Q: The target is GIY-YIG nuclease superfamily protein from *Kingella negevensis*, and the binder is a nanobody. The structures are computed, and so is the direction of every binding change; no measurement has confirmed either. Residues are numbered straight along each chain as shown, not by an antibody scheme.

Target sequence: MWSVYLILCDDETLYCGITNNAPMRLIAHQSGKGARYTRMRGVKQMREIVSQLANRSEASKWEWTIKQMTRQEKWAFWESGVVAHTETPNK

Starting nanobody, the first reference: QVQLQESGGGLVQAGGSLRLSCAASGSIDDIVSTGWYRQAPGKEREFVAGINNYGELNYADSVKGRFTISRDNDTVYLQMNSLKPEDTAVYYCAAPVLPPPGSPGKGVYWGQGTQVTVSS

Predicted structure:
Amino acid sequence: MWSVYLILCDDETLYCGITNNAPMRLIAHQSGKGARYTRMRGVKQMREIVSQLANRSEASKWEWTIKQMTRQEKWAFWESGVVAHTETPNK
Amino acid sequence: QVQLQESGGGLVQAGGSLRLSCAASGSIDDIVSTGWYRQAPGKEREFVAGINNYGELNYADSVKGRFTISRDNDTVYLQMNSLKPEDTAVYYCAAPVLPPPGSPGKGVYWGQGTQVTVSS
Repeated sequence: MWSVYLILCDDETLYCGITNNAPMRLIAHQSGKGARYTRMRGVKQMREIVSQLANRSEASKWEWTIKQMTRQEKWAFWESGVVAHTETPNK
Repeated sequence: QVQLQESGGGLVQAGGSLRLSCAASGSIDDIVSTGWYRQAPGKEREFVAGINNYGELNYADSVKGRFTISRDNDTVYLQMNSLKPEDTAVYYCAAPVLPPPGSPGKGVYWGQGTQVTVSS
């Protein structure tokens, strides 16, 4: 299953990416092997914001959408603590 | 799209209480959380409290133990107890909404704000 995540960088910026293995992806970012952006800026924390996606194509559509958001919008999702799913949540 | 209507602000003495309300209407099924932010004059807007669509709560450290967020249907409440002059600010309700995948869209809807003034 694929997910879309945000990384909080040391400079207080938010990096958006996708993965099918969030624990390993975090390790890659922390070791400087994840992306040039996070290597240059440091990694404080990672949070998934969309999960349980069937394939990379769907994750990439979500990634594009999240990357179009302003800094303030990404922060609102970061603070919400919500991991959105493709299925309707229980009440 | 989503409309947020705030109410409940006003003037109160230190140690007093106020209850803010945020009523949501429109395409509310897409809301992933509802939260309160505040902005004092000359300062940046800061997070106060939030409740997500799973019912999970989140509070800023400065308000823990004094403020309580809750939800009843489409209305989110912020009960503010033991108010201090430092809590004086305009309080905004905000609702993050994920746009459809692959589409650019507005990610967060905001209310117009309600003034809270705490006098010593």

The first candidate is Pro96→Leu + Ser103→Arg, both in the binder's CDR3. How does it compare with the starting reference?

A: It is expected to be a stronger binder, so both substitutions carry forward. Yet Leu96 rests against the target's Ala76 and Phe77 just as Pro96 did, and residue 103 still hydrogen-bonds to the target's Thr65 through its own backbone. Nearby, Ser33 trades the target's Ser80 for Val82, and Asn58 gains a hydrogen bond to the backbone of Ser80 while Asn52 loses one. Leucine's greasy side chain suits Ala76 and Phe77, but these contacts do not explain the gain or divide the credit.

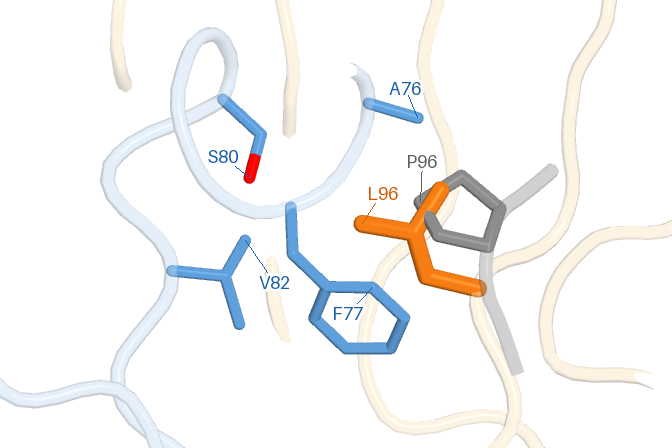
Close-up of Pro96→Leu near target residues Ala76, Phe77, Ser80 and Val82, with the old side chain gray, the new one orange and the target's residues blue. In every panel, a dashed line is a polar contact in that particular model; the text follows the consensus of the predictions, so the two can differ.

Q: Next comes Leu57→Thr + Gly107→Ala. Residue 57 is in CDR2 and has no steady target contact; Gly107, in CDR3, hydrogen-bonds to the target's Glu73 through its backbone. What does this pair do?

A: It is expected to bind about as well as the reference, which stays as it was. Thr57 still has no steady target contact. Ala107 keeps the backbone hydrogen bond to Glu73 and adds side-chain contact with Met69 and Glu73. Against that, the binder's Tyr37 comes away from the target's Ala76, and Trp110 from Gln72. The gains and losses may simply offset each other.

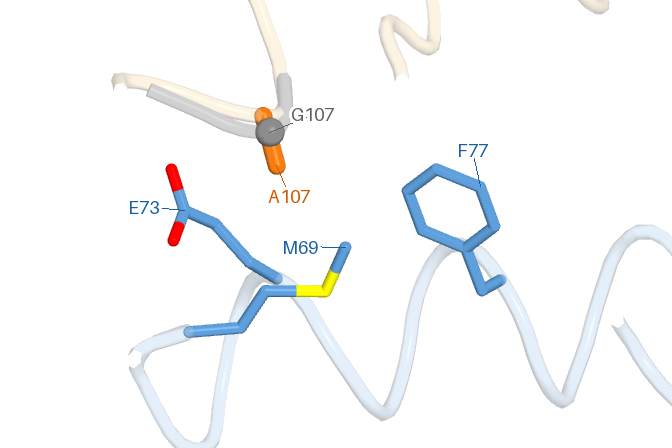
Close-up of Gly107→Ala, with target residues Met69, Glu73 and Phe77 drawn.

Q: Now two other CDR3 positions: Pro101→Arg + Val108→Pro. In the reference, Pro101 lies against the target's Lys61 and Trp62, while Val108 touches Glu73 and hydrogen-bonds to it through its backbone. What happens?

A: This candidate is expected to be a much weaker binder, and neither substitution is kept. The model finds no placement it can trust, so there are no new contacts to interpret. One likely problem is charge: Arg101 would bring a positive side chain towards the target's Lys61, which is also positive. Proline at 108 could contribute as well, and the pair does not separate them.

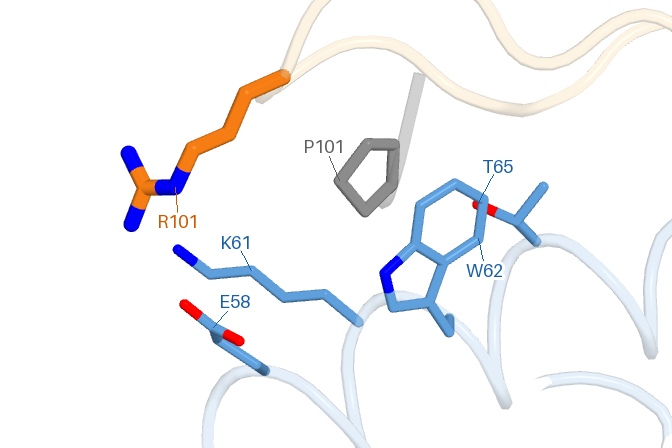
Close-up of Pro101→Arg, the variant laid onto the earlier design's pose, with target residues Glu58, Lys61, Trp62 and Thr65 drawn.

Q: Gly107→Ala returns with a new partner in CDR1: Ser33→Ile + Gly107→Ala. Ser33 currently touches the target's Val82. Does the combination change the prediction?

A: Yes, it is expected to be a stronger binder, and both substitutions join the reference. Ile33 reaches the target's Phe77, Val82 and Ala84, where serine met only Val82. Ala107 again adds contact with Met69 and Glu73. In CDR2, Asn52 and Tyr54 gain hydrogen bonds to the backbones of Val83 and Glu87, and Tyr54 also meets Pro89. A larger, nonpolar side chain at 33 plausibly suits this greasy patch. Since Gly107→Ala made no difference beside Leu57→Thr, the evidence leans towards Ile33, without isolating it.

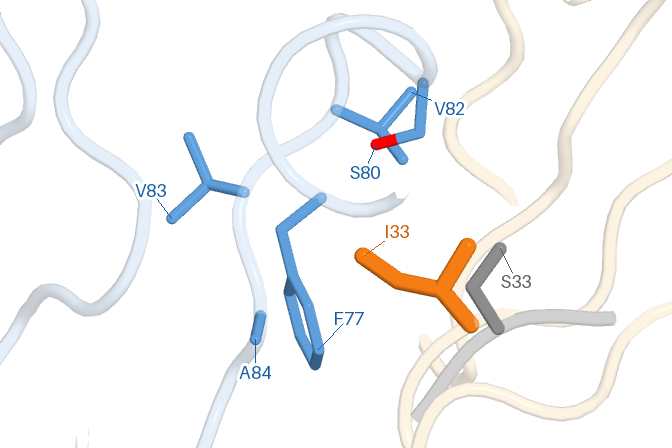
Close-up of Ser33→Ile, with target residues Phe77, Ser80, Val82, Val83 and Ala84 drawn.

Q: Consider two CDR2 asparagines whose side chains hydrogen-bond to the target's backbone, Asn52 at Val83 and Asn58 at Ser80. The candidate is Asn52→Gln + Asn58→Ile. What is lost?

A: Hydrogen bonds are lost, yet the candidate is expected to bind about equally well, and the reference does not change. Gln52 lies against the target's Val82 instead of bonding to Val83, and Ile58 only grazes Ser80. Ile33 also loses Phe77 and Ala84. In return, the binder's Val32 meets Val82 and its Val108 meets Phe77. These new nonpolar contacts may compensate for the missing polar ones.

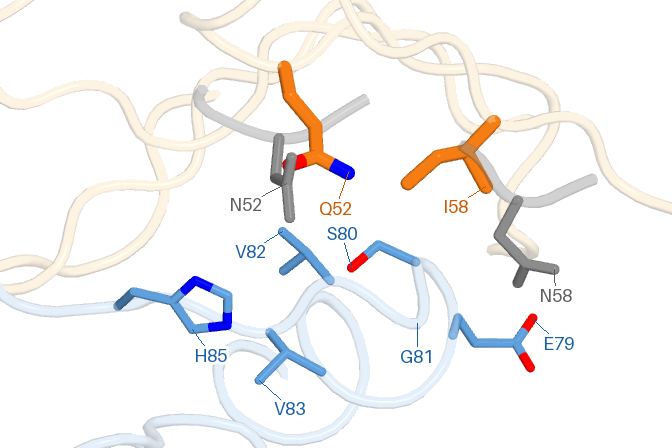
Close-up of Asn52→Gln and Asn58→Ile, with target residues Glu79, Ser80, Gly81, Val82, Val83 and His85 drawn.

Q: Leu98, in CDR3, sits among the target's Val50, Trp62, Phe77 and Ala84. What about Leu98→Met + Arg103→Ser, given that Arg103 contributes a backbone hydrogen bond to Thr65?

A: A much weaker binder is expected, so the reference keeps Leu98 and Arg103. Met98 still meets Trp62 and Phe77 and gains Ile66, but it leaves Val50 and Ala84. Ser103 has no steady target contact, and the neighbouring backbone hydrogen bonds from Pro100 and Gly102 to Thr65, and from Gly102 to Lys61, also disappear. Methionine is nonpolar too, so its different shape may matter, but the paired change at 103 leaves the cause open.

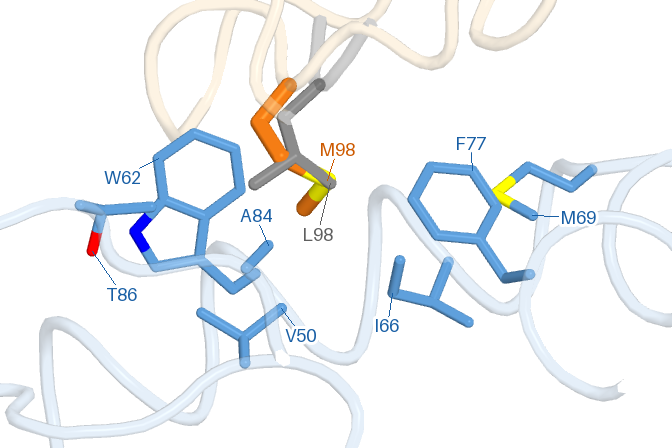
Close-up of Leu98→Met, with target residues including Val50, Trp62, Ile66, Met69, Phe77 and Ala84 drawn.

Q: Suppose residue 98 becomes aromatic while arginine is placed at 101: Leu98→Tyr + Pro101→Arg. Does that suit the surface?

A: This one is expected to be a weaker binder, and it is set aside. The nanobody shifts on the target. Tyr98 hydrogen-bonds to the target's Glu58 and touches Trp62 and Pro89, but gives up Val50, Phe77 and Ala84. Arg101 loses Lys61 and Trp62 and only brushes Pro89. Tyrosine's polar hydroxyl may fit poorly where leucine had nonpolar neighbours, though the shift and the second substitution prevent a clean assignment.

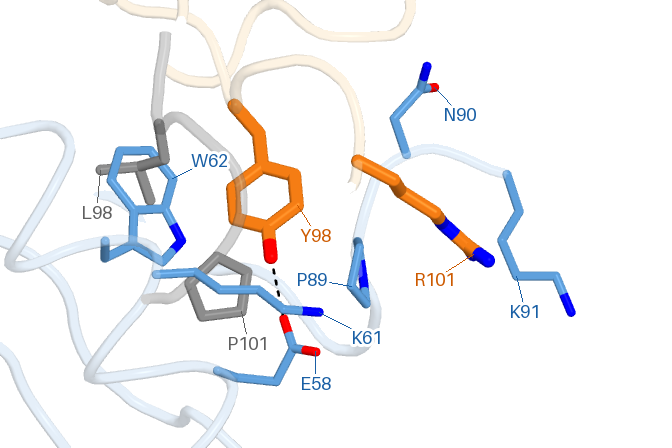
Close-up of Leu98→Tyr and Pro101→Arg, the old binder laid onto the new pose, with target residues including Glu58, Lys61, Trp62 and Pro89 drawn.

Q: Both side chains could also stay nonpolar: Ile33→Leu + Leu98→Met. Is that a gentle exchange?

A: Not in the prediction, which expects a much weaker binder; the reference remains unchanged. Leu33 touches the target's Ser80 and Val82 but no longer Phe77 or Ala84. Met98 keeps only Trp62. In CDR2, Asn52 loses its hydrogen bond to the backbone of Val83, and Glu56 loses one to His85. Leucine and isoleucine are similarly greasy, so shape may count at 33 as well as polarity. The two substitutions cannot be weighed separately here.

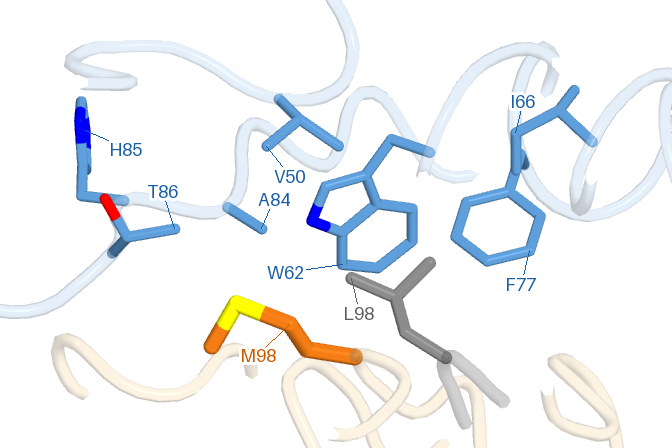
Close-up of Leu98→Met, with target residues including Val50, Trp62, Ile66, Phe77, Ala84 and His85 drawn.

Q: Pro100 and Arg103 both hydrogen-bond to the target's Thr65 through their backbones. What if both side chains change, as Pro100→Asp + Arg103→Asn?

A: No real change in binding is expected, and the reference stays in place. Asp100 merely skims Trp62 and Thr65, and Asn103 skims Trp64. Both backbone hydrogen bonds to Thr65 go, along with those from Gly102 to Thr65 and Lys61. Losing that set without a predicted penalty suggests it is not essential in this setting, though the contacts do not show what makes up for it.

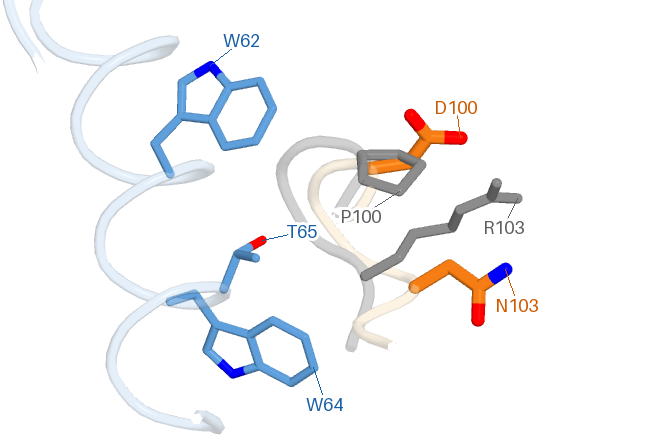
Close-up of Pro100→Asp and Arg103→Asn, with target residues Trp62, Trp64 and Thr65 drawn.

Q: Asn58→Ile comes back, now with a larger ring at 98: Asn58→Ile + Leu98→Phe. Does phenylalanine fill the space around Trp62 and Phe77?

A: It touches more of the target, yet the candidate is expected to be a much weaker binder and is not adopted. Phe98 retains Val50, Trp62, Phe77 and Ala84 and adds Ile66 and Met69. Ile58 swaps Asn58's polar contacts for Val82. Elsewhere, Ile33 loses Phe77 and Glu56 loses its hydrogen bond to His85. Asn58→Ile was tolerated beside Asn52→Gln, which points towards Phe98, whose bulk may be a poor fit. The contact list itself does not settle it.

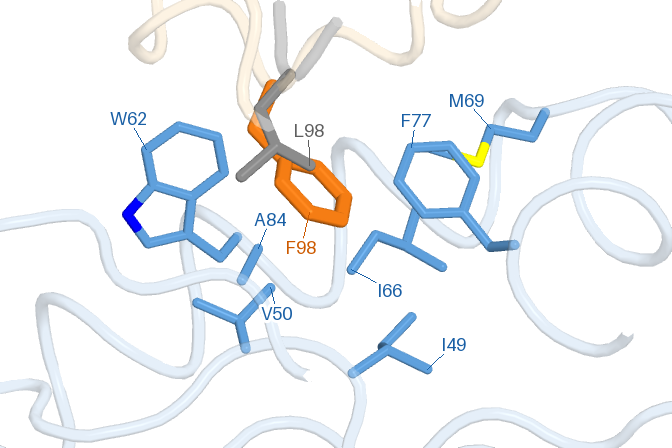
Close-up of Leu98→Phe, with target residues including Val50, Trp62, Ile66, Met69, Phe77 and Ala84 drawn.

Q: Leu57→Thr reappears beside a CDR3 change: Leu57→Thr + Gly102→Ile. Gly102 makes backbone hydrogen bonds to the target's Lys61 and Thr65. What follows from replacing it?

A: The candidate is expected to be a stronger binder, and both substitutions enter the reference. Thr57 still just grazes Val82, and Ile102 makes no steady target contact. Residues 100 and 103 also lose their backbone hydrogen bonds to Thr65, while Pro99 gains one. The binder's Val32 now meets Phe77, and Asn52 meets Val82. Leu57→Thr made no difference in its earlier pairing, so Ile102 is the likelier source, but the contacts do not explain how it would help.

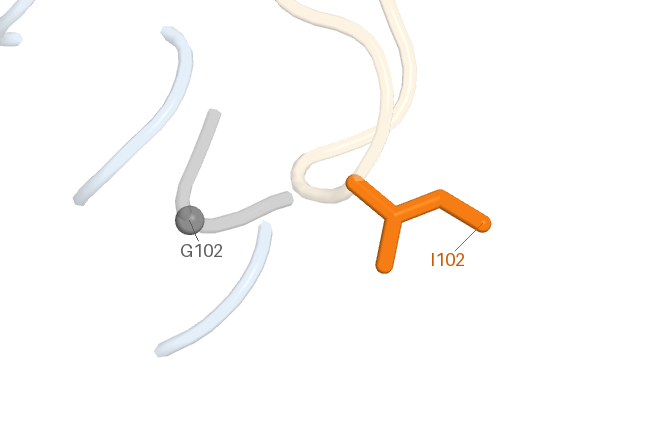
Close-up of Gly102→Ile, the old binder laid onto the new pose, with no target residue near enough to be drawn.

Q: Pro100 now only grazes Trp62 and Thr65, while Ala107 sits against Met69 and Glu73. What does Pro100→Ser + Ala107→Asp do?

A: It is expected to be a much weaker binder, and the reference retains both old residues. No trustworthy placement emerges, so the new contacts are unknown. Asp107 would put a negative charge beside the target's negative Glu73, which is a plausible cause of trouble. A polar residue at 100 was tolerated earlier, in Pro100→Asp, which also points towards 107 without proving it.

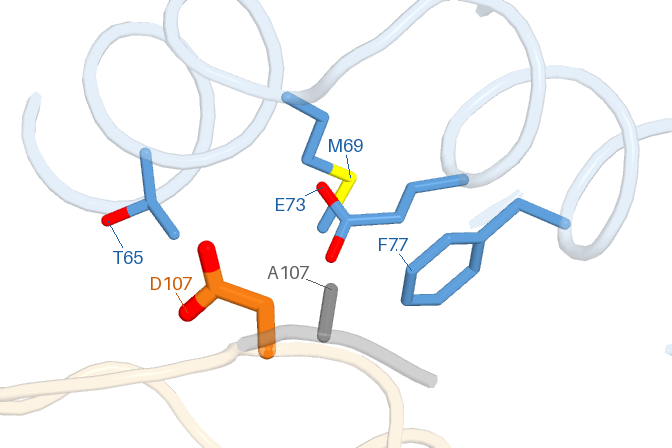
Close-up of Ala107→Asp, with target residues Thr65, Met69, Glu73 and Phe77 drawn.

Q: What if the prolines give way to nonpolar side chains instead: Pro100→Leu + Pro104→Val? Pro104 has no steady contact with the target.

A: A much weaker binder is expected, so both prolines stay. Leu100 does settle on the target's Trp62, and Val104 remains without steady contact. However, Val32 and Ile33 both lose Phe77, and Pro99 loses its backbone hydrogen bond to Thr65. The extra contact at Trp62 evidently does not rescue the prediction, and the contacts do not reveal which substitution is responsible.

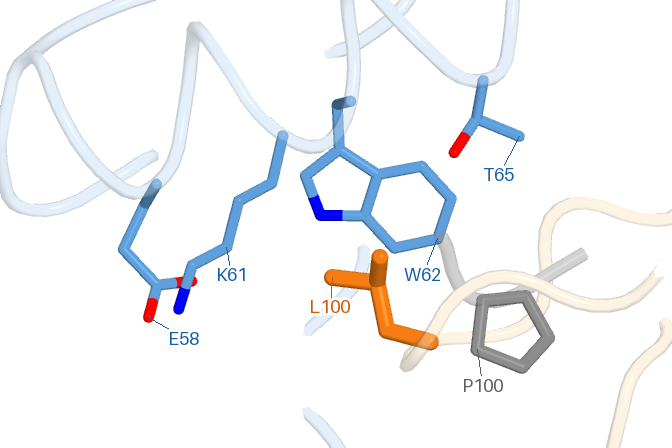
Close-up of Pro100→Leu, with target residues Glu58, Lys61, Trp62 and Thr65 drawn.

Q: Arginine at 101 gets another partner in Leu96→Met + Pro101→Arg. Pro101 now lies against Lys61, Trp62 and Trp64. Does the new setting help?

A: No, this is expected to be a weaker binder, and the reference holds. Met96 keeps leucine's contacts with Ala76 and Phe77. Arg101 ends up close to Lys61, positive beside positive, which probably counts against it. Pro99 also loses its backbone hydrogen bond to Thr65, and Leu98 loses Val50. Methionine's part cannot be excluded, despite its unchanged contacts.

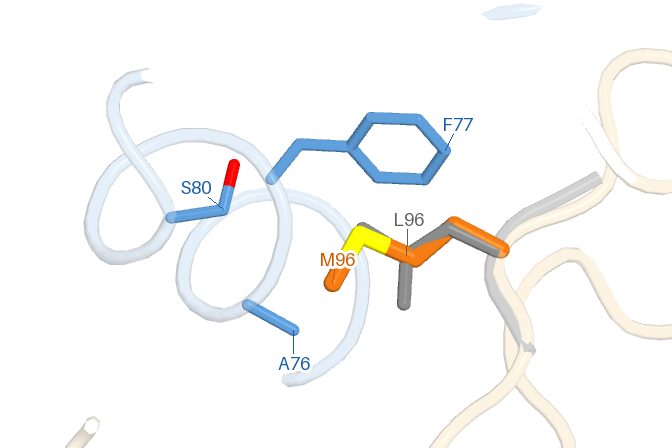
Close-up of Leu96→Met, with target residues Ala76, Phe77 and Ser80 drawn.

Q: An uncharged choice at 101 would avoid that clash. How does Pro99→Ile + Pro101→Leu fare?

A: Poorly: it is expected to be a much weaker binder, and neither substitution is retained. Ile99 keeps its backbone hydrogen bond to Thr65 but loses side-chain contact there. Leu101 holds on to Lys61 and Trp64, gains a backbone hydrogen bond to Thr65, and loses Trp62. Farther away, Ile33 leaves Phe77 and Tyr37 leaves Ala76. Avoiding charge is therefore not enough for this pair, though either proline could be the one that matters.

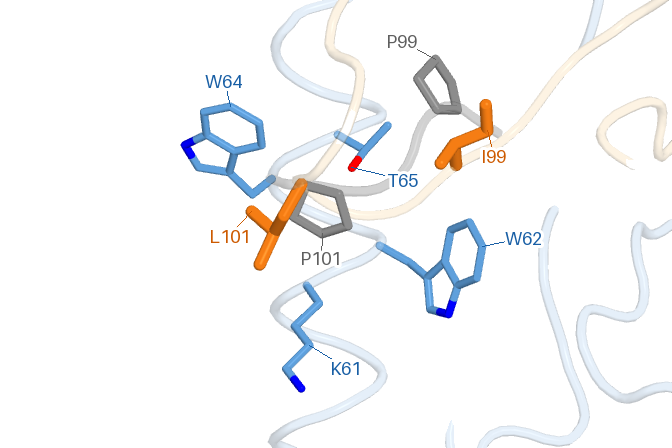
Close-up of Pro99→Ile and Pro101→Leu, with target residues Lys61, Trp62, Trp64 and Thr65 drawn.

Q: Methionine at 98 can be considered beside a small CDR2 change, Gly50→Ala + Leu98→Met. Gly50 just skims Val82. What is the result?

A: Again, a much weaker binder is expected, and the reference is untouched. Ala50 now meets Ser80, but Met98 keeps only Trp62, losing Val50 and Phe77. Val32 also comes off Phe77, and Pro99 loses its backbone hydrogen bond to Thr65. All three candidates with Met98 share a large predicted loss. That strengthens the case against methionine, although each had a second substitution.

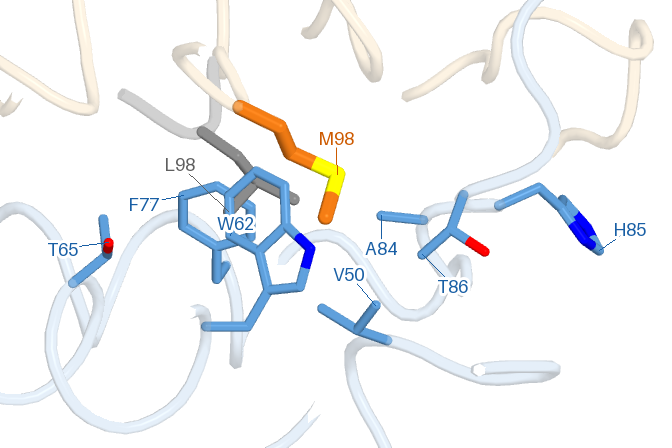
Close-up of Leu98→Met, with target residues including Val50, Trp62, Thr65, Phe77, Ala84 and His85 drawn.

Q: Leucine at 33 also returns: Ile33→Leu + Lys106→Phe. Lys106, in CDR3, lightly touches the target's Glu73. Is this pairing any better?

A: It is expected to be a much weaker binder, so Ile33 and Lys106 remain. The model offers no reliable placement from which to read contacts. Phenylalanine removes a positive charge near negative Glu73, which may hurt, but Leu33 may be equally to blame.

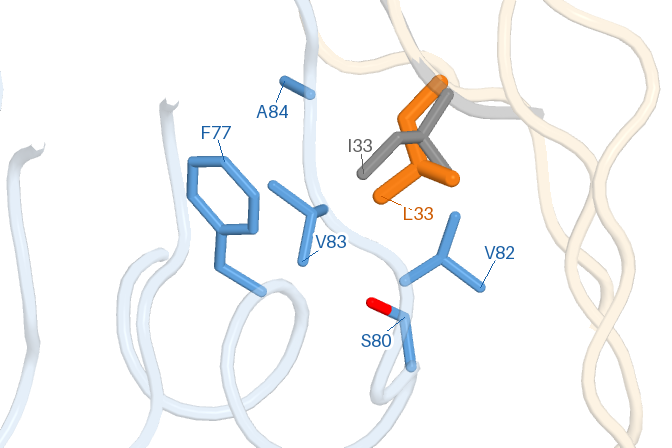
Close-up of Ile33→Leu, with target residues Phe77, Ser80, Val82, Val83 and Ala84 drawn.

Q: What if the earlier pair is undone, with Ile33→Ser + Ala107→Gly?

A: The candidate is expected to be a much weaker binder, and the reference keeps Ile33 and Ala107. Ser33 only brushes Val82, having lost Phe77 and Ala84. Gly107 retains the backbone hydrogen bond to Glu73 but not the side-chain contacts with Met69 and Glu73. Tyr54 also loses Pro89 and its hydrogen bond to the backbone of Glu87. Small, polar serine probably serves the nonpolar patch poorly, with some share possibly due to 107.

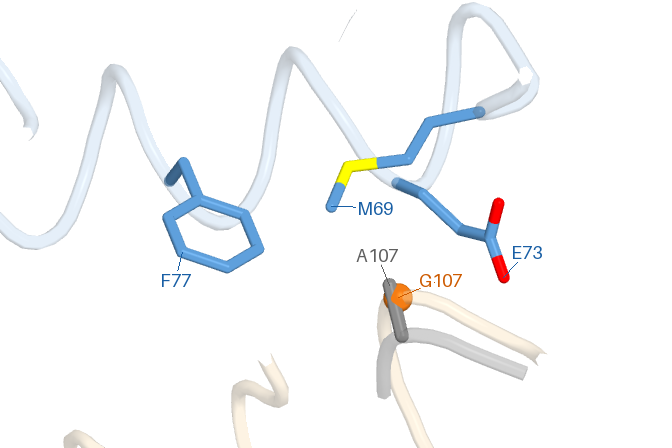
Close-up of Ala107→Gly, with target residues Met69, Glu73 and Phe77 drawn.

Q: Finally, Asn53→Asp + Leu96→Pro. Asn53, in CDR2, touches the target's Pro89, and Leu96 touches Ala76 and Phe77. Can proline return at 96?

A: Not in this company: a much weaker binder is expected, and neither substitution is accepted. No dependable placement is found, so contacts cannot explain the result. Asp53 adds a negative charge and Pro96 reverses an earlier substitution; their effects cannot be separated.

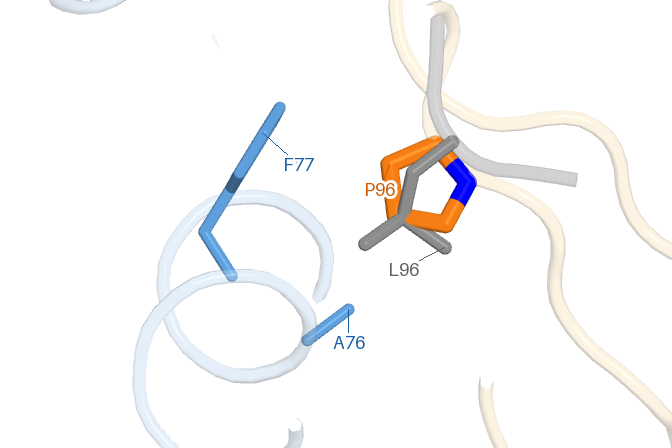
Close-up of Leu96→Pro, with target residues Ala76 and Phe77 drawn.

Q: Which design is the overall best, and how does it compare with the start?

A: The best is the reference built from Pro96→Leu, Ser103→Arg, Ser33→Ile, Gly107→Ala, Leu57→Thr and Gly102→Ile. It is expected to be a much stronger binder than the starting nanobody, and its modelled interface is confident.

Final nanobody: QVQLQESGGGLVQAGGSLRLSCAASGSIDDIVITGWYRQAPGKEREFVAGINNYGETNYADSVKGRFTISRDNDTVYLQMNSLKPEDTAVYYCAALVLPPPIRPGKAVYWGQGTQVTVSS

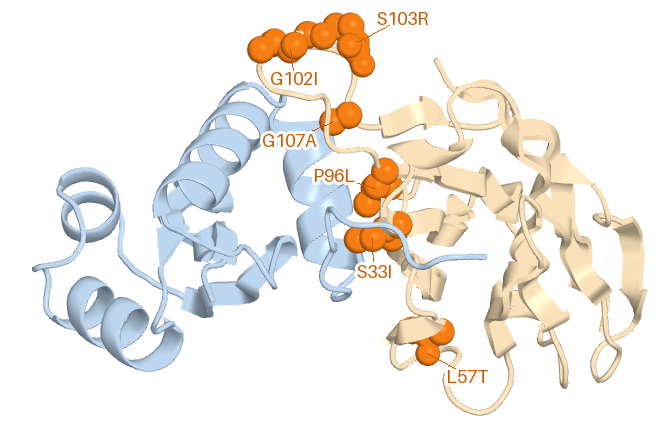
The whole final complex, with the target pale blue, the binder pale orange and the side chains that differ from the start shown as orange spheres.

Q: What, then, does this target want from a binder?

A: The predictions favor a nonpolar core around the target's Trp62, Phe77, Val82 and Ala84. Leucine is favored at 98: methionine, tyrosine and phenylalanine all accompanied weaker predictions. At 33, isoleucine is favored over serine and leucine. Leucine at 96 suits Ala76 and Phe77, though its share of the gain is unresolved.

Proline is favored at 101, against Lys61 and the nearby tryptophans. Arginine there is best avoided, having accompanied a weaker prediction in all three candidates; leucine also fared badly, but only alongside a change at 99. At 107, a small, uncharged residue is favored beside Glu73. Alanine is in the best design, glycine was about equal in one pairing, and aspartate looks risky.

In CDR2, the final model has Asn52, Tyr54, Glu56 and Asn58 hydrogen-bonding along the stretch from Ser80 to Glu87. Polar side chains suit those roles, but the bonds from 52 and 58 appear replaceable, and Tyr54 and Glu56 were never varied. Position 103 tolerated asparagine beside Asp100, so its arginine may not be essential. Ile102 is favored without a contact-based explanation. Because every candidate changed two residues, these remain leanings rather than isolated effects, and more contacts alone did not guarantee a stronger predicted binder.